# Mutating a nanobody against a DUF6894 protein

The surface this nanobody covers consists of one face of a helix and the strands and loop beside it, a mixture of hydrophobic, polar and charged side chains. It belongs to a DUF6894 domain-containing protein from Alphaproteobacteria. All structures and binding effects here come from computation rather than measurement.

Target sequence: MPHFYFHIFNDQDTIDREGLELPDFAAARKTAVSEARILAGESIRRGHLNLGHRIDIEDDAGKITPVAFRDAFTIEG

Starting nanobody: QVQLQESGGGLVQAGGSLRLSCAASGNIFGTSPVGWYRQAPGKEREFVAGIFLRITYYADSVKGRFTISRDNAKNTVYLQMNSLKPEDTAVYYCAAENVLTDDYYWGQGTQVTVSS

Modelled complex:
């Protein structure tokens, strides 16, 4: 089963050295989107949102796929 | 399917400590946000602390006093509660969401009573 690491780059960097086994990249992306939404919600509660903050998904081959906060939700106005 | 079981509640004097445990019957905690919630008599259930992808979250009322942690090998999440106050008296519930399936799970609750 593929192994993925989730590195979080918001107001502080959190490097994931443990990782998770997930069935595929789609599952990894859904996991990262879910965390990004939680982190963005916390930032909004404090009056701030940096849409350039991100979670980097690293796979077994060392490939990095960023998930920016702006890509985790939609904004309507 | 997945069952959550809280333990560790009880009666404690103000200023004391308790450690709550939430054990899962399935391997869910690695990929799931897990949270502790509490409900005092006559009040709505409120968020206390959460953990997801190694990031911890705390309600302002418990920040600095409570610590959430995870032991993936035991499929268990802990809530270390220090410097307890009578206003912390409540039933504490563990909840988890499987973000891949959108399933949500709640435990039965464990009573924490803090005497003055």

Residues are numbered sequentially along each chain, not by an antibody scheme. Mutations are always in the binder, whose binding loops are CDR1, CDR2 and CDR3.

## Valine 99 to phenylalanine

Q: Is this variant predicted to bind more tightly than the starting design?

A: No; predicted binding is weaker. In CDR3, Val99 rests against target Ser34 and makes a backbone hydrogen bond to target Lys30. The variant has no reliable modelled placement, so crowding by the ring is only a possibility.

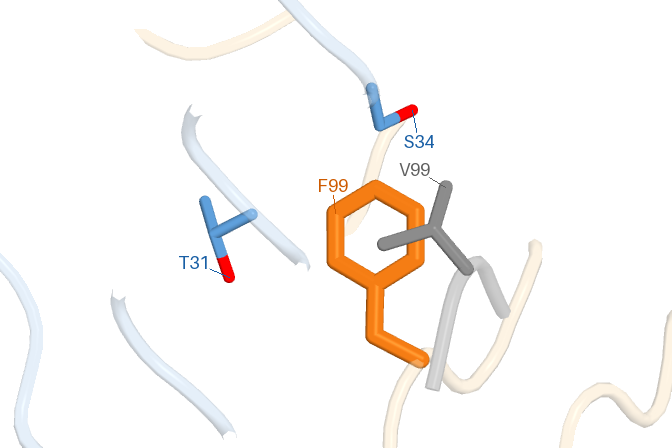
Valine 99 to phenylalanine near target Thr31 and Ser34, with the old side chain gray, the new one orange and target residues blue. The close-ups each come from a single predicted structure, whose polar contacts are dashed; a bond that most other predictions lack is treated as absent in the text.

## Arginine 54 to glutamine, leucine 100 to tryptophan

Q: Do these mutations make the nanobody a weaker predicted binder?

A: Yes, weaker. Arg54 in CDR2 lies against target Asp16, and Leu100 in CDR3 against target Ala27 and Lys30. The new complex is too uncertain to interpret; lost charge or added bulk could be responsible.

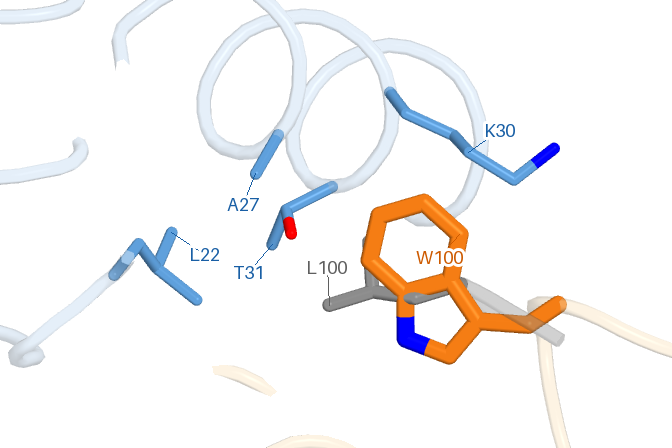
Leucine 100 to tryptophan near target Leu22, Ala27, Lys30 and Thr31.

## Glycine 30 to serine

Q: If the binder carried this mutation, would predicted binding get stronger?

A: No, it would stay about the same. Both residues at this CDR1 position only graze target Leu20, and a small hydroxyl offers a leucine little. The starting design remains the reference.

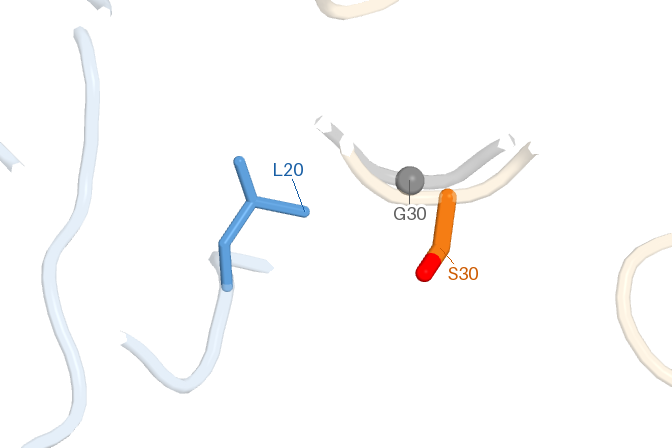
Glycine 30 to serine near target Leu20.

## Leucine 53 to glycine, tyrosine 57 to tryptophan

Q: Where does this variant land relative to the best design so far?

A: On par in predicted binding, so it is not kept. In CDR2, glycine gives up Leu53's contacts with target Phe6, Thr31 and Glu35. Trp57 keeps tyrosine's packing against target Ile38 and Glu42, but not its contact with Leu39 or hydrogen bond to Glu35. The mutations could be neutral or could offset each other.

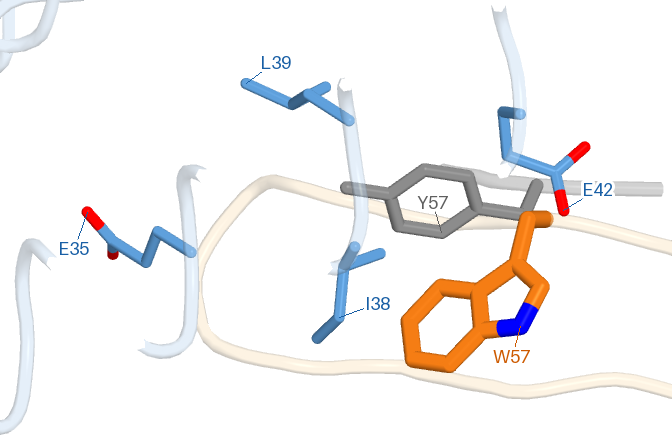
Tyrosine 57 to tryptophan near target Glu35, Ile38, Leu39 and Glu42.

## Tyrosine 57 to tryptophan

Q: With this mutation alone, is the binder expected to bind more tightly?

A: Yes, more tightly, and Trp57 is kept. It again lies against target Ile38 and Glu42, while binder Ile55 shifts from target Ile8 and Thr14 to Ile38 and Leu39. Hydrophobic packing on the helix seems to outweigh the lost hydrogen bond. By inference, Gly53 cancels this gain in the previous variant.

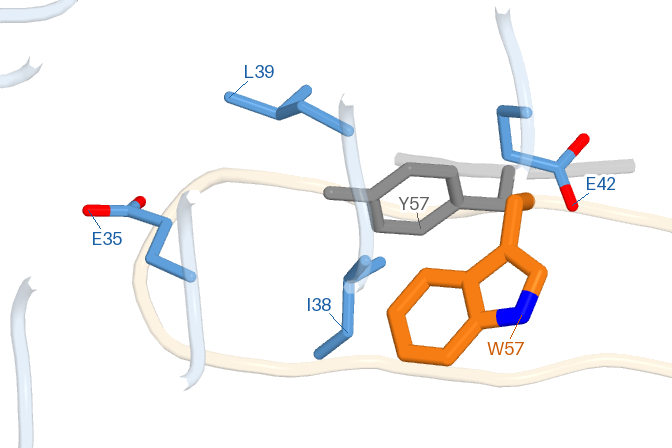
Tyrosine 57 to tryptophan near target Glu35, Ile38, Leu39 and Glu42.

## Phenylalanine 52 to histidine, tyrosine 58 to glycine

Q: Do these CDR2 mutations weaken predicted binding?

A: Yes, they weaken it. His52 retains phenylalanine's contacts with target Ser34, Glu35 and Ile38 and adds a hydrogen bond to Ser34. Position 58 skims target Arg45 either way, and binder Asp60 loses a salt bridge to target Arg46. A more polar ring may suit Ile38 poorly, or glycine may loosen the binder's backbone.

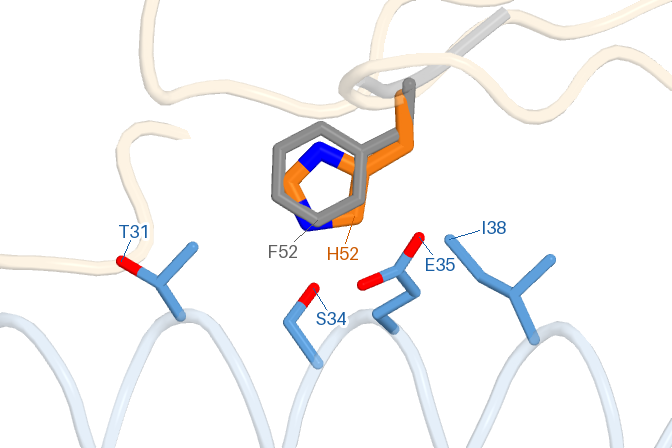
Phenylalanine 52 to histidine near target Thr31, Ser34, Glu35 and Ile38.

## Alanine 59 to aspartate

Q: Would this mutation strengthen modelled binding?

A: No, it would stay about the same, and Ala59 remains. This CDR2 alanine just brushes target Arg45, and aspartate finds no stable partner. Binder Asp60 again loses its bridge to target Arg46, suggesting that bridge matters little.

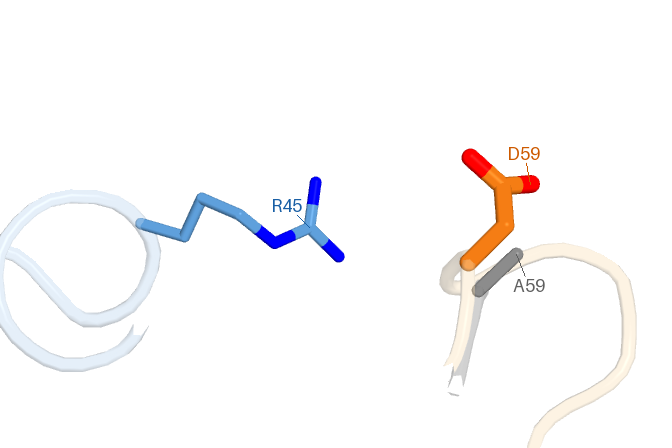
Alanine 59 to aspartate near target Arg45.

## Leucine 53 to arginine, arginine 54 to lysine

Q: Where do the predictions place this variant relative to the best design so far?

A: Above it, and both mutations are kept. Leu53 only leans on target Glu35, whereas Arg53 forms salt bridges with target Asp16 and Glu35 and contacts Phe6. Lys54 stays against target Asp16, but its salt bridge moves from there to Glu18. Two positive charges plausibly suit this acidic patch better than one, though neither mutation is tested alone.

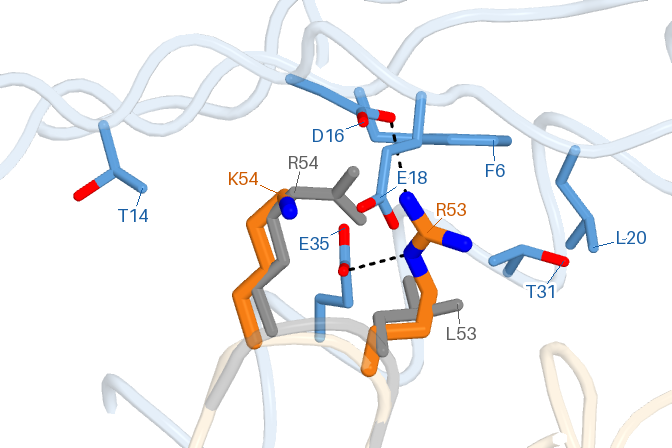
Leucine 53 to arginine and arginine 54 to lysine near target Phe6, Asp16, Glu18 and Glu35.

## Phenylalanine 29 to serine

Q: Is this variant predicted to bind more tightly than the best design so far?

A: No, predicted binding is essentially unchanged, and Phe29 stays. Neither side chain at this CDR1 position makes lasting contact with the target, which probably explains the tolerance.

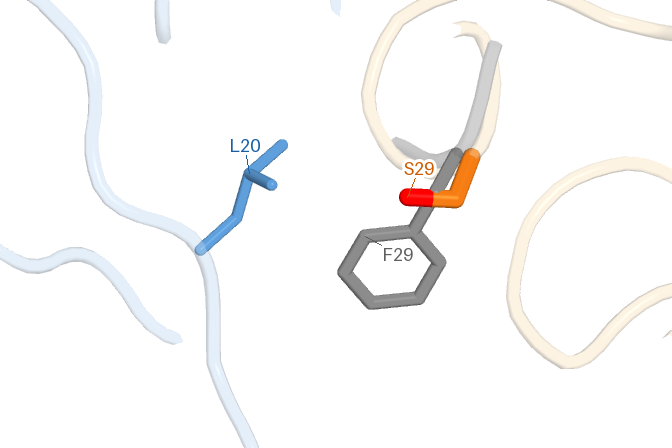
Phenylalanine 29 to serine near target Leu20.

## Phenylalanine 29 to tryptophan, arginine 53 to glutamate

Q: Do these mutations make a weaker predicted binder?

A: Yes, much weaker. Position 29 still makes no stable contact. Glu53 touches target Leu20 but loses arginine's salt bridges to target Asp16 and Glu35. Putting a negative charge among acids is the likelier cause, although it is not isolated.

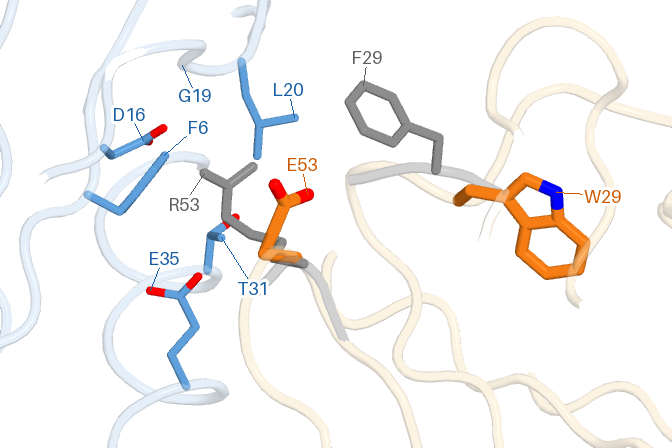
Arginine 53 to glutamate and phenylalanine 29 to tryptophan, with target Asp16, Leu20 and Glu35.

## Phenylalanine 52 to serine, valine 99 to leucine

Q: If the binder carried these mutations, would predicted binding get stronger?

A: No, it would weaken instead. Ser52 trades the ring's packing against target Thr31, Ser34, Glu35 and Ile38 for a hydrogen bond to Glu35. Leu99 keeps valine's contact with target Ser34 and adds a backbone hydrogen bond to target Lys30, while binder Leu100 stops packing against that lysine. The bonds may not repay the lost packing.

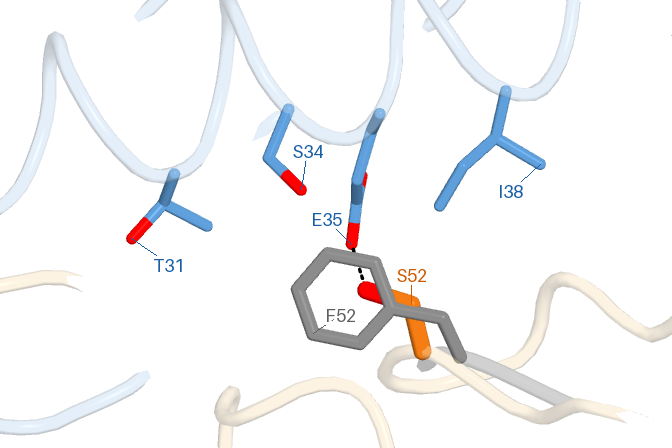
Phenylalanine 52 to serine near target Thr31, Ser34, Glu35 and Ile38.

## Threonine 31 to glutamate, phenylalanine 52 to threonine

Q: Where does this variant land relative to the best design so far?

A: Far below it in predicted binding. Binder position 31, in CDR1, grazes target Leu20 and Leu22 before and after. Thr52 scarcely reaches target Glu35 and Ile38, where the ring sits snugly. Lost packing probably hurts, and another acid near an acidic surface may add to the cost.

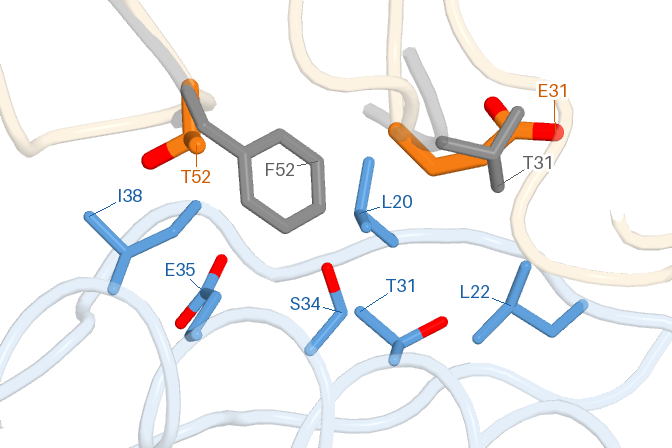
Phenylalanine 52 to threonine and threonine 31 to glutamate near target Leu20, Leu22, Glu35 and Ile38.

## Glycine 30 to isoleucine, threonine 31 to isoleucine

Q: Is this variant expected to bind more tightly than the best design so far?

A: Yes, more tightly, and both mutations are kept. Ile30 settles against target Leu20, which glycine and serine only graze. Ile31, like threonine, just brushes target Leu20 and Leu22. Covering a leucine with hydrophobic side chains is a plausible explanation, but the credit cannot be divided.

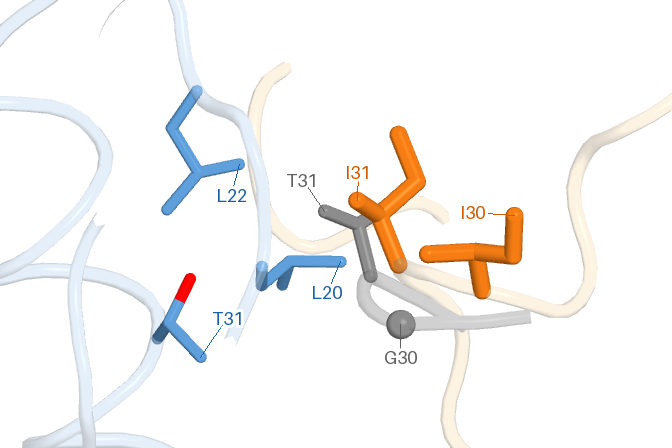
Threonine 31 to isoleucine and glycine 30 to isoleucine near target Leu20, Leu22 and Thr31.

## Arginine 53 to lysine, lysine 54 to glycine

Q: Do these mutations weaken modelled binding?

A: Yes, greatly. Lys53 lies against target Phe6 and Glu35 without arginine's salt bridges to Asp16 and Glu35. Gly54 loses lysine's contact with target Asp16 and bridge to Glu18. The remaining charge appears unable to anchor the loop.

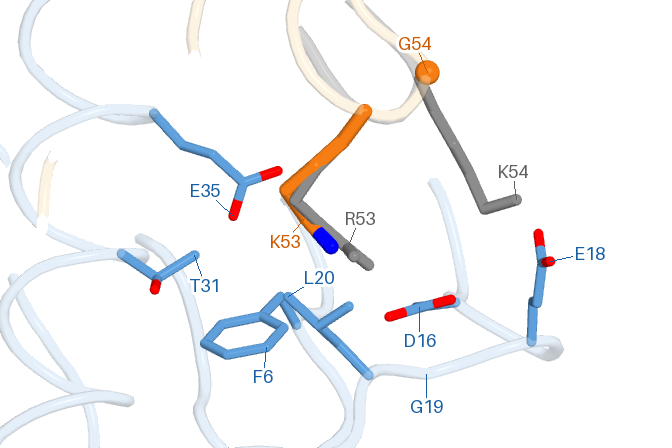
Arginine 53 to lysine and lysine 54 to glycine near target Phe6, Asp16, Glu18 and Glu35.

## Proline 33 to isoleucine, valine 34 to threonine

Q: Would these CDR1 mutations strengthen predicted binding?

A: Yes, it would get stronger, and both are kept. Ile33 contacts target Ile38 just as proline does, and binder position 34 has no stable target contact either way. The contacts do not explain the gain; a closer fit or altered backbone is possible.

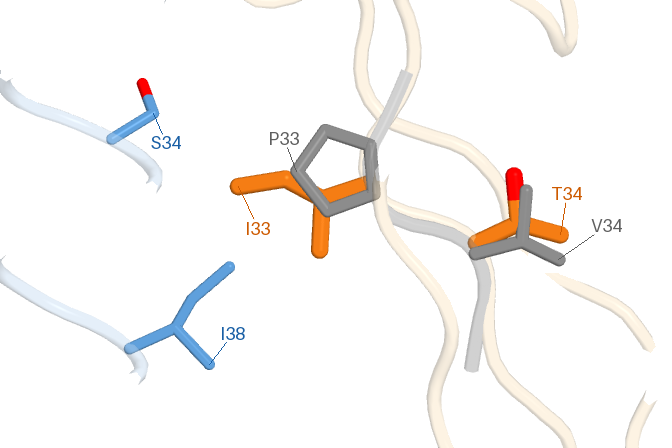
Proline 33 to isoleucine and valine 34 to threonine near target Ser34 and Ile38.

## Phenylalanine 52 to leucine, tyrosine 58 to leucine

Q: Where do the predictions place this variant relative to the best design so far?

A: Below it. Leu52 keeps the ring's contacts with target Ser34, Glu35 and Ile38 but misses target Thr31. Leu58 loses tyrosine's faint contact with target Arg45, and binder Arg53 leaves target Leu20. Leucine may cover the helix less fully than phenylalanine, though either mutation could contribute.

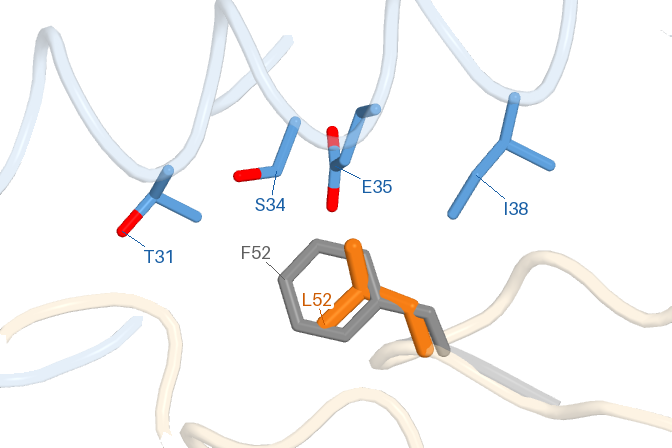
Phenylalanine 52 to leucine near target Thr31, Ser34, Glu35 and Ile38.

## What this target wants from a binder

The best design carries Ile30, Ile31, Ile33, Thr34, Arg53, Lys54 and Trp57. Its predicted binding is far better than the starting design's, and its interface is modelled with confidence.

Final nanobody: QVQLQESGGGLVQAGGSLRLSCAASGNIFIISITGWYRQAPGKEREFVAGIFRKITWYADSVKGRFTISRDNAKNTVYLQMNSLKPEDTAVYYCAAENVLTDDYYWGQGTQVTVSS

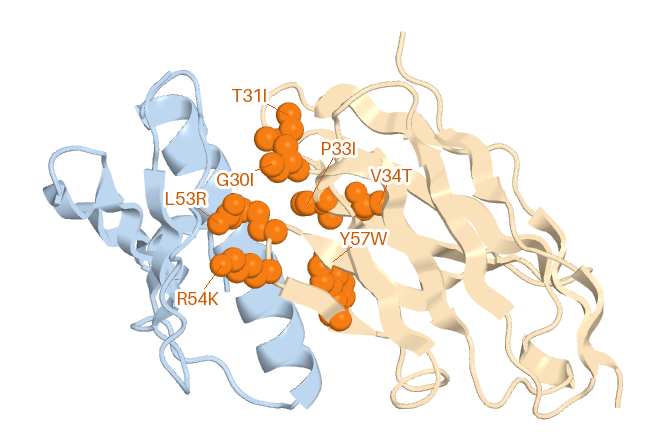
The final complex, with the target pale blue, the binder pale orange and side chains that differ from the start as orange spheres.

The predictions favor hydrophobic cover around target Ile38, supplied by binder Ile33, Phe52 and Trp57, with binder Ile55 against target Ile8 and Leu39 and binder Ile30 against target Leu20. They also favor long, positive side chains at the acidic patch: in the final model, binder Arg53 bridges target Asp16 and Glu35, and binder Lys54 bridges Asp16. At the edges, CDR3's aliphatic Val99 and Leu100 hold the helix, and framework Asp60 pairs with target Arg45.

The predictions disfavor variants that replace binder Phe52, put an acid at 53, strip the charge from 54 or place large aromatics at 99 or 100. Most of these warnings come from paired mutations, so blame for any single position remains an inference.